Antibody mutations against a sigma-70 region 4 domain protein

An aspartate near the target's C-terminal end stands out in this site, meeting both a side chain and the backbone of the antibody's third heavy-chain loop. The target is an RNA polymerase sigma-70 region 4 domain-containing protein from Candidatus Blackburnbacteria, possibly just one domain of it, and the site is almost entirely helical. Nothing here comes from an assay: all structures and effects on binding are model predictions.

Target sequence: MNQVDLAALTIYHDLITTLRERGYTEAESAEIFANLTAQAEMEVVEELISKLTDEQLAKLRDLPENATGEEIASHMGIDGEEVDSVRAQKVTQLLSELAPVIDAGDDQTV

Starting antibody Fv: VH: EVQLVESGGGLVKPGGSLKLSCAASGFTFSRYSMSWVRQTPEKRLEWVAMIVYDGSEKYYPDSVKGRFTISRDNAKNTLYLQMSSLRSEDTAMYYCARVGILYKLGYWGQGTLVTVSA VL: DIQMTQSPASQSASLGESVTITCLASQTIGMQLAWYQQKPGKSPQLLIYAASTLADGVPSRFSGSGSGTKFSFKISSLQAEDFVSYYCQQLASYPFTFGGGTKLEIK

In silico complex, binder last:
Amino acid sequence: MNQVDLAALTIYHDLITTLRERGYTEAESAEIFANLTAQAEMEVVEELISKLTDEQLAKLRDLPENATGEEIASHMGIDGEEVDSVRAQKVTQLLSELAPVIDAGDDQTV
Amino acid sequence: EVQLVESGGGLVKPGGSLKLSCAASGFTFSRYSMSWVRQTPEKRLEWVAMIVYDGSEKYYPDSVKGRFTISRDNAKNTLYLQMSSLRSEDTAMYYCARVGILYKLGYWGQGTLVTVSA
Amino acid sequence: DIQMTQSPASQSASLGESVTITCLASQTIGMQLAWYQQKPGKSPQLLIYAASTLADGVPSRFSGSGSGTKFSFKISSLQAEDFVSYYCQQLASYPFTFGGGTKLEIK
Repeated sequence: MNQVDLAALTIYHDLITTLRERGYTEAESAEIFANLTAQAEMEVVEELISKLTDEQLAKLRDLPENATGEEIASHMGIDGEEVDSVRAQKVTQLLSELAPVIDAGDDQTV
Repeated sequence: EVQLVESGGGLVKPGGSLKLSCAASGFTFSRYSMSWVRQTPEKRLEWVAMIVYDGSEKYYPDSVKGRFTISRDNAKNTLYLQMSSLRSEDTAMYYCARVGILYKLGYWGQGTLVTVSA
Repeated sequence: DIQMTQSPASQSASLGESVTITCLASQTIGMQLAWYQQKPGKSPQLLIYAASTLADGVPSRFSGSGSGTKFSFKISSLQAEDFVSYYCQQLASYPFTFGGGTKLEIK
């Protein structure tokens, strides 16, 4: 596992830890985590696809519709470090949408 | 509004002890990890300690491990730093800070000055 | 421990110019880097976390980029209040080390 993969795992671990601290239930935390990871993977795939030529896009027909960013990158010969970097960027962007809510937890009590 | 107010700084001789306090208000203190960061006279920032929301885990750099103890009283909304075996290199402005998601330090107190001098 | 090498230590610039400050980590920290501003006599204030995410209320003229070991912080269209000190901090592993700081001075 390269260093960028480890960094992404650290970001997810920190999110789960923070949700527990803020008093989110296990069910709420699981839903937030599942939605974040699903959205992040979709955005990784979209970013990788946006960089492809028409010839490279044609080659994607050999992959299932739910291929991961790693599967797409491997199929196209894209550097795994690039995929991991894109994933970290997308996770960070999505966390920016959650951070005001999560870190304003005292605003969630009525 | 989030407010953090440090106190307890002062002049102390090498080998001495001092306990810093940080009074927290404007947020649910018991739901946030807290940290101490110090700034030396040379203006270097040094992370000093962190304590998780319920006090169950504490973290220190090697430079203060065994000499400093971070603690919290969630009933009093107060963070503490017990310092012992103080050295001249511990002279600094000591800040408390609230730890957010991804360990970001979004809220800091005004600081309390600790001077260790013979 | 992860060493954070911040450069330059000081930088002169004029109002309206842009400046870039760099932090290098001794090993990968992914994107777990924060940038702080410190005005004289005040505590540090968070500007950016996760390498590129602006903290709440921070003007858009501040930006950050990078991942792995090399990170940049940029101020576009410098305002008078921006001529203060800046610090990076890695948040990937204990101890959470800071860069040495950059003092930005008006030319």

H: and L: mark the antibody's heavy and light chains, each numbered sequentially, and residues without a prefix belong to the target. Every variant is made from, and compared with, the working design, meaning the best one so far.

1. What does H:Y32G do in CDR-H1, where H:Tyr32 rests against Arg22? The predicted effect is strongly negative, and the starting antibody remains the working design. The variant cannot be placed on the target with confidence. Glycine probably takes away a flat surface for the arginine to lie on, and may also loosen the loop.

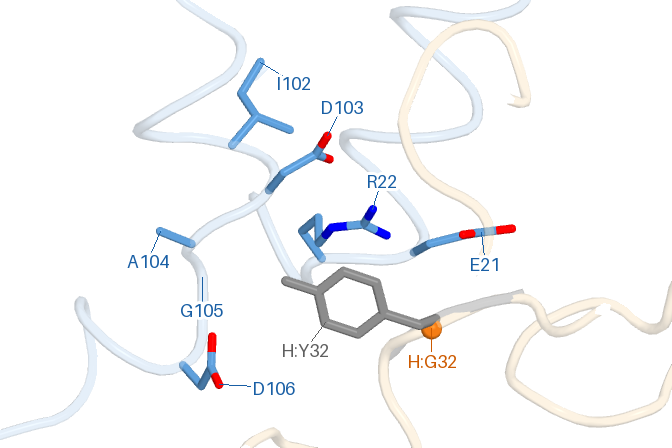
H:Y32G is laid onto the earlier pose near Arg22 and Asp103, with the old side chain gray, the new residue orange and target residues blue. Throughout, dashed lines are the polar contacts of just the one model drawn; the description keeps to bonds found in a majority of the models.

2. How does H:F27K+H:R31A+H:S33Y fare in the same loop? H:Phe27 has no lasting target contact, H:Arg31 leans on Arg22 and forms a backbone hydrogen bond with it, and H:Ser33 hydrogen-bonds to Glu21. The variant underperforms in silico and is dropped. Its position on the target is uncertain. Tyrosine may be too bulky to replace the serine beside Glu21, but no mutation can be singled out.

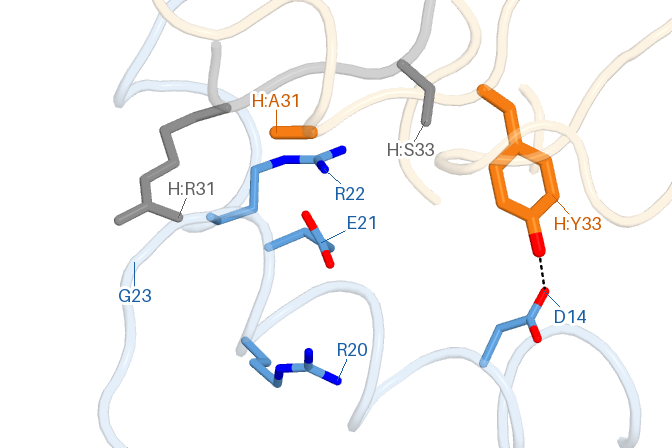
H:R31A and H:S33Y are shown with Glu21, Arg22 and their neighbours.

3. What follows from H:I101Y in CDR-H3? H:Ile101 sits among Thr18, Ala99, Ile102 and Asp103, with a backbone hydrogen bond to that aspartate. The predicted effect is negative, so isoleucine stays. No reliable binding arrangement emerges, plausibly because a long, rigid ring does not fit this enclosed space between helices.

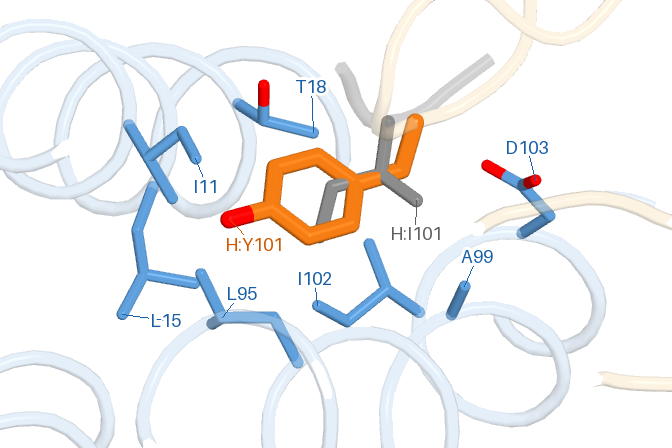
H:I101Y is shown amid Thr18, Ala99, Ile102 and Asp103.

4. And H:L102V next door, where H:Leu102 lies against Leu95? This variant underperforms in silico and is set aside. The modelled complex is too uncertain to read contacts from. Valine is also hydrophobic, but it is shorter and branches nearer the backbone, so it may fail to reach Leu95.

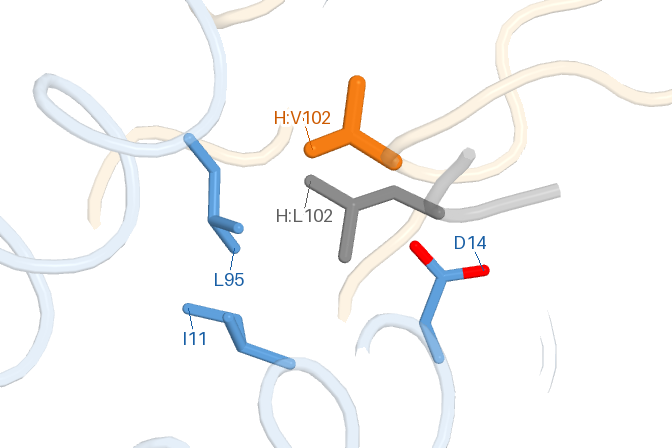
H:L102V is shown with Ile11, Asp14 and Leu95.

5. What happens with H:Y32F, which removes the hydroxyl from the ring resting on Arg22? The variant outperforms the starting antibody in silico and becomes the working design. H:Phe32 keeps Arg22 and also touches Asp103, while the antibody shifts on the target and H:Leu102 gains Thr92. Set beside the glycine result, this suggests that the ring is the useful part and that it settles better without the hydroxyl.

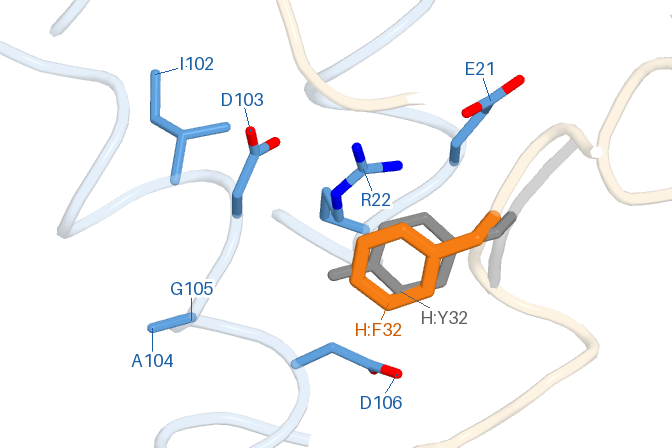
H:Y32F is shown with Glu21, Arg22 and Asp103.

6. What comes of H:R31N+H:F32R+L:M31S? H:Arg31 now touches Glu21 as well as Arg22, H:Phe32 contacts Arg22 and Asp103, and L:Met31 in CDR-L1 covers Gln89, Thr92 and Gln93. The variant underperforms badly in silico and is discarded. It finds no dependable placement. Trading the ring for a positive charge beside Arg22 is a plausible cause, though the other mutations may contribute.

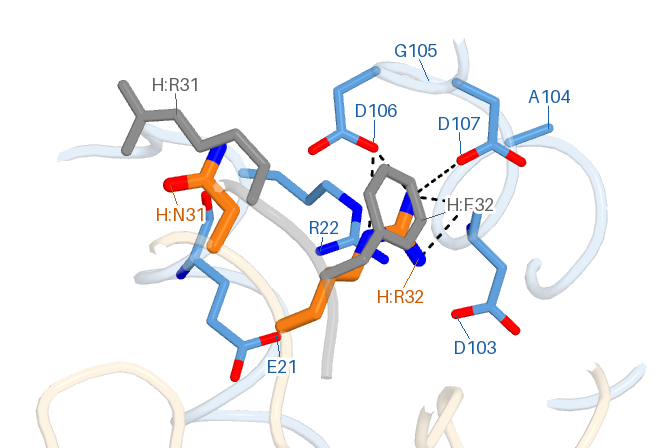
H:F32R and H:R31N are shown near Glu21, Arg22 and Asp103.

7. How does H:R31N+H:K104Y+L:M31S compare? It replaces the same arginine and methionine, along with H:Lys104 in CDR-H3, which forms a salt bridge with Asp103. The predicted effect is strongly negative, leaving the working design unchanged. The placement is again unresolved. Tyrosine cannot supply the lysine's charge, but the mutations shared with variant 6 could equally be responsible.

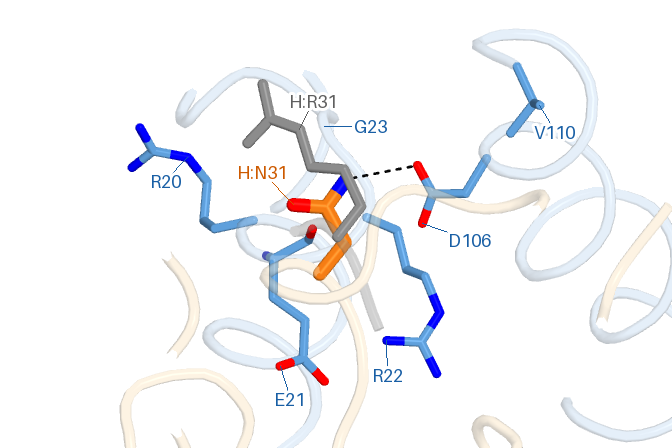
H:R31N is shown with Arg20, Glu21, Arg22 and Gly23.

8. What is the effect of H:G100E+L:G30Y+L:M31I? H:Gly100 in CDR-H3 only grazes Arg22 and Asp103, L:Gly30 has no consistent contact, and L:Met31 lies on Gln89, Thr92 and Gln93. The predicted effect is positive, and all three mutations enter the working design. L:Tyr30 reaches Ala7, Ser85 and Ala88, L:Ile31 keeps the methionine's partners, and L:Gln32 now touches and hydrogen-bonds to Thr92. H:Glu100 presses against Asp103 despite their like charges. Small target side chains leave room for a ring, so the tyrosine is a plausible source of the gain, but its share is not isolated.

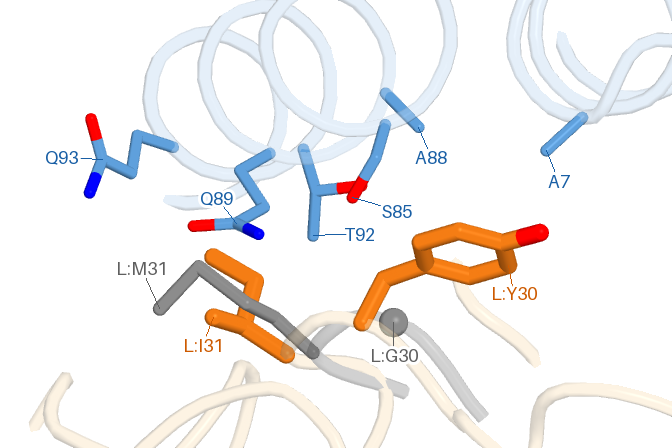
L:M31I and L:G30Y are shown with Ala7, Ser85, Ala88, Gln89, Thr92 and Gln93.

9. What does H:Y103K do in CDR-H3, where H:Tyr103 lies against Asp14 and hydrogen-bonds to it? The predicted effect is neutral, and tyrosine is retained. H:Lys103 forms a salt bridge with Asp14. The charge pair seems roughly to make up for the lost ring and hydroxyl, so either side chain can serve this aspartate.

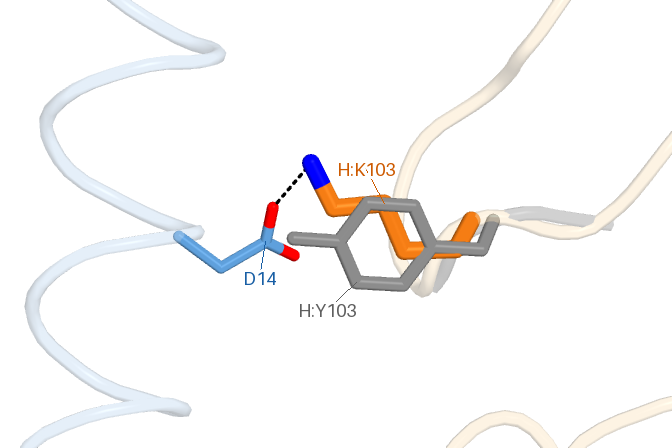
H:Y103K is shown with Asp14.

10. What about H:S33N+H:E100N+H:Y103N, which puts asparagine in place of the residues meeting Glu21, Asp103 and Asp14, respectively? In silico it underperforms by a wide margin and is not kept. No trustworthy complex is obtained. Asparagine can donate hydrogen bonds to acids, but it may be too short to replace H:Tyr103 or too large to replace H:Ser33. These possibilities cannot be separated.

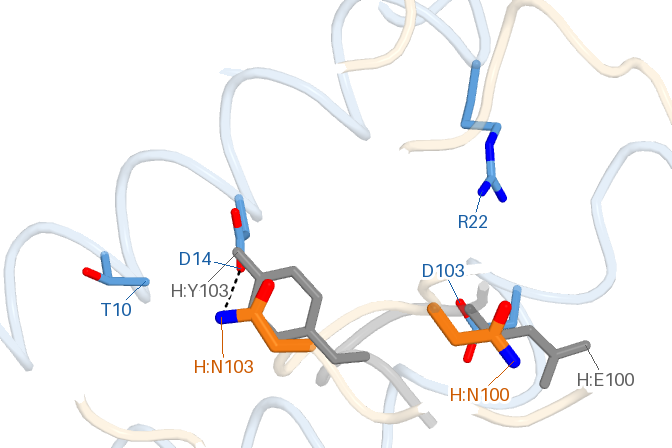
H:E100N and H:Y103N are shown with Thr10, Asp14, Arg22 and Asp103.

11. How does H:I101T fare at the spot bounded by Thr18, Ala99, Ile102 and Asp103? It outperforms the working design in silico and takes its place. H:Thr101 keeps Ala99 and the backbone hydrogen bond to Asp103, trades Thr18 and Ile102 for Leu95, and adds a side-chain hydrogen bond to Asp103. H:Tyr53 also gains a backbone hydrogen bond with Glu21. Threonine probably suits a space too tight for tyrosine, being branched like isoleucine while offering the aspartate a hydroxyl.

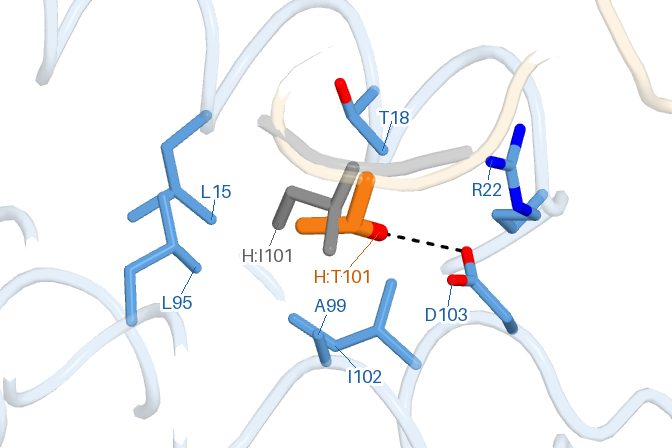
H:I101T is shown among Thr18, Leu95, Ala99, Ile102 and Asp103.

12. What follows from H:V52T in CDR-H2, where H:Val52 only brushes Glu21? In silico the variant is about level with the working design, which keeps valine. H:Thr52 makes no persistent contact, and H:Tyr53 loses its backbone hydrogen bond with Glu21. The new hydroxyl finds no target partner, and that backbone bond appears to count for little alone.

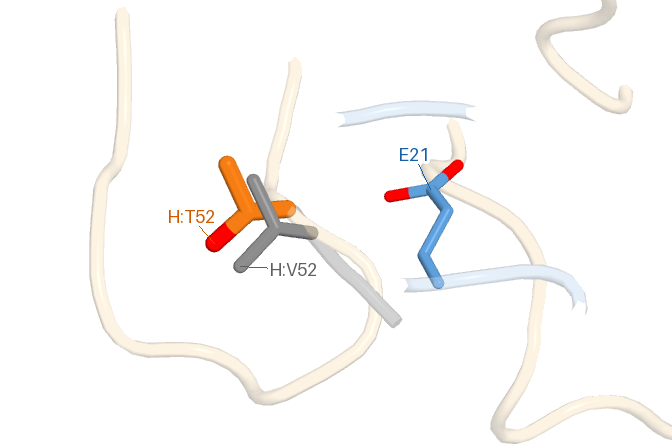
H:V52T is shown with Glu21.

13. What happens with H:E100Y, given that H:Glu100 sits against the like-charged Asp103? The predicted effect is strongly negative, so glutamate stays. H:Tyr100 still touches Asp103, and H:Phe32 picks up Asp106. However, H:Phe32 leaves Asp103, H:Arg31 no longer rests on Arg22, and H:Tyr53 loses its backbone bond with Glu21. Since both glycine and glutamate are accommodated here, the ring's bulk probably unsettles the neighbouring loops, outweighing any relief from charge repulsion.

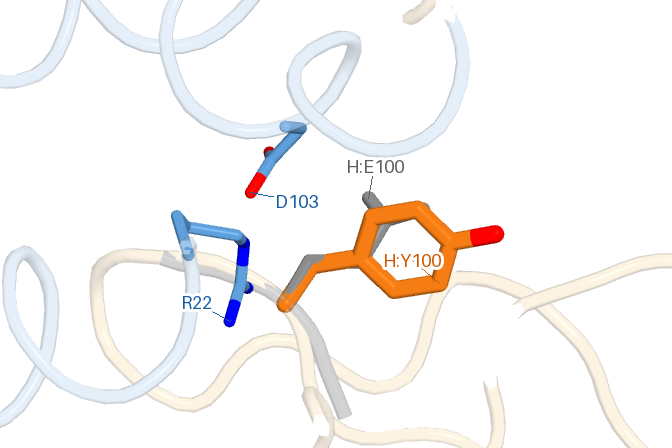
H:E100Y is shown with Arg22 and Asp103.

14. How does H:F32L+H:Y53L+H:E100D perform? H:Phe32 contacts Arg22 and Asp103, H:Tyr53 in CDR-H2 lies on Glu21 and shares a backbone hydrogen bond with it, and H:Glu100 touches Asp103. The variant underperforms severely in silico and is left behind. How it would sit on the target is unclear. Leucine lacks the flat face of either ring, and aspartate has less freedom to turn its charge away from Asp103, so any of these mutations could matter.

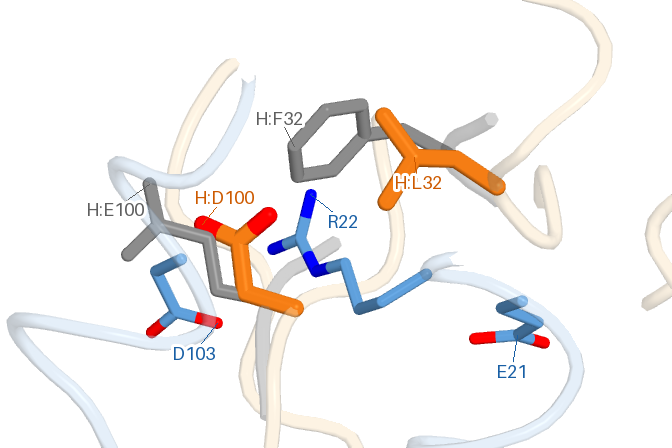
H:F32L and H:E100D are shown with Glu21, Arg22 and Asp103.

15. What comes of H:R31N+H:T101A+H:Y103G? H:Arg31 engages Arg22, H:Thr101 touches Leu95 and Ala99 and hydrogen-bonds to Asp103, and H:Tyr103 pairs with Asp14. The predicted effect is strongly negative, and none is carried forward. H:Asn31 touches Glu21 and keeps the backbone bond with Arg22. H:Ala101 retains only Ala99 and the backbone bond to Asp103, H:Gly103 loses Asp14, H:Phe32 leaves Asp103, and H:Leu102 leaves Thr92. In the light chain, L:Gln32 meets Ile11, L:Ala92 forms a backbone hydrogen bond with Thr10, and L:Tyr94 hydrogen-bonds to Asp14. These gains apparently cannot replace the heavy chain's lost grip, although the individual costs are unknown.

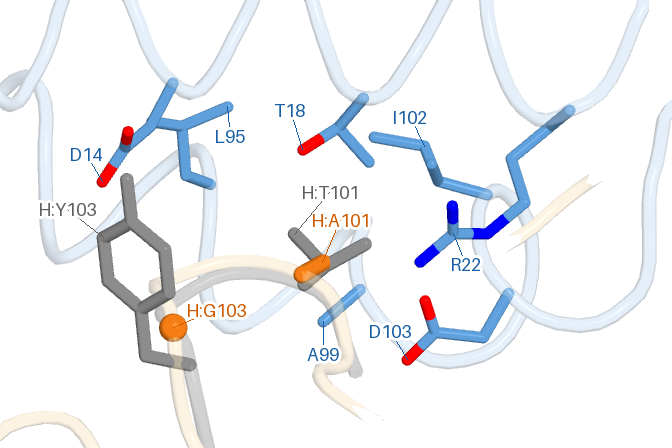
H:T101A and H:Y103G are shown with Asp14, Leu95, Ala99 and Asp103.

16. What does L:Y94F do in CDR-L3, where L:Tyr94 has no regular target contact in the working design? The predicted effect is negligible, and tyrosine remains. L:Phe94 also stays clear of the target, which probably explains why the hydroxyl makes little difference.

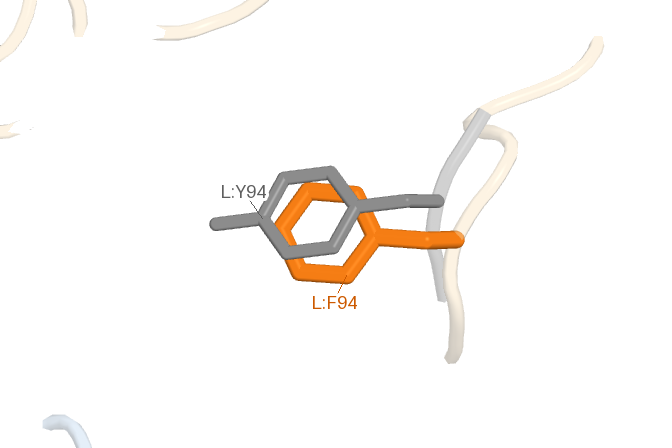
L:Y94F is shown with no target residue close enough to be drawn.

17. And L:I31T, where L:Ile31 spans Gln89, Thr92 and Gln93? The variant performs about the same in silico, so isoleucine is kept. L:Thr31 touches only Gln89. The contacts with Thr92 and Gln93 therefore seem to add little at this position.

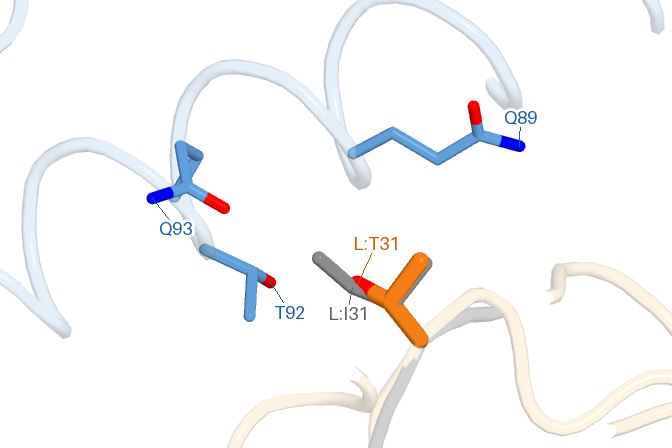
L:I31T is shown with Gln89, Thr92 and Gln93.

The best design overall is variant 11, carrying H:Y32F+H:G100E+H:I101T+L:G30Y+L:M31I. It far outperforms the starting antibody in silico, and its interface is predicted with confidence.

Final sequence: VH: EVQLVESGGGLVKPGGSLKLSCAASGFTFSRFSMSWVRQTPEKRLEWVAMIVYDGSEKYYPDSVKGRFTISRDNAKNTLYLQMSSLRSEDTAMYYCARVETLYKLGYWGQGTLVTVSA VL: DIQMTQSPASQSASLGESVTITCLASQTIYIQLAWYQQKPGKSPQLLIYAASTLADGVPSRFSGSGSGTKFSFKISSLQAEDFVSYYCQQLASYPFTFGGGTKLEIK

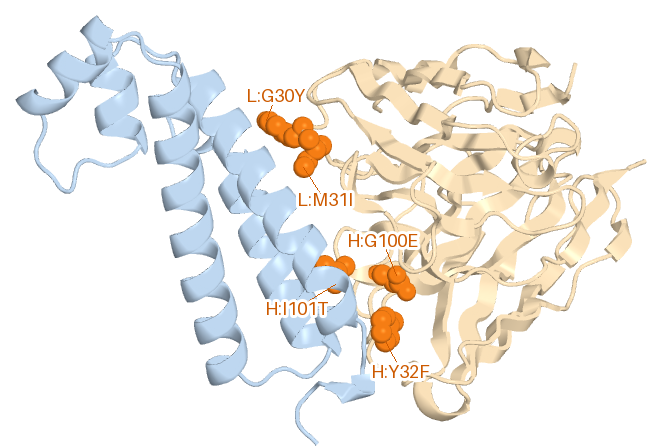
The whole final complex is shown with the target pale blue, the antibody pale orange and the side chains that differ from the start as orange spheres.

What does this target want from a binder? The predictions favor a closely fitted CDR-H3, with a small hydroxyl-bearing side chain at H:101 for Asp103, leucine at H:102 for Leu95, and tyrosine or lysine at H:103 for Asp14. They also favor an aromatic ring at H:32 against Arg22, with phenylalanine ahead of tyrosine. The best design keeps H:Lys104 paired with Asp103, H:Arg31 on Arg22, and H:Ser33 and H:Tyr53 on Glu21, although these are changed only alongside other mutations.

On the light chain, the favored design lays L:Tyr30 over Ala7, Ser85 and Ala88, a gain not separated from its companion mutations, while L:Gln32, L:Tyr49 and L:Thr53 hydrogen-bond along the helix bearing Thr92 and Ser96. Conservative changes at L:31, L:94 and H:52 make little predicted difference. The predictions argue against tyrosine at H:100 or H:101, valine at H:102 and glycine at H:32, and against replacing several of the residues that meet Asp14, Glu21, Arg22 and Asp103 at once.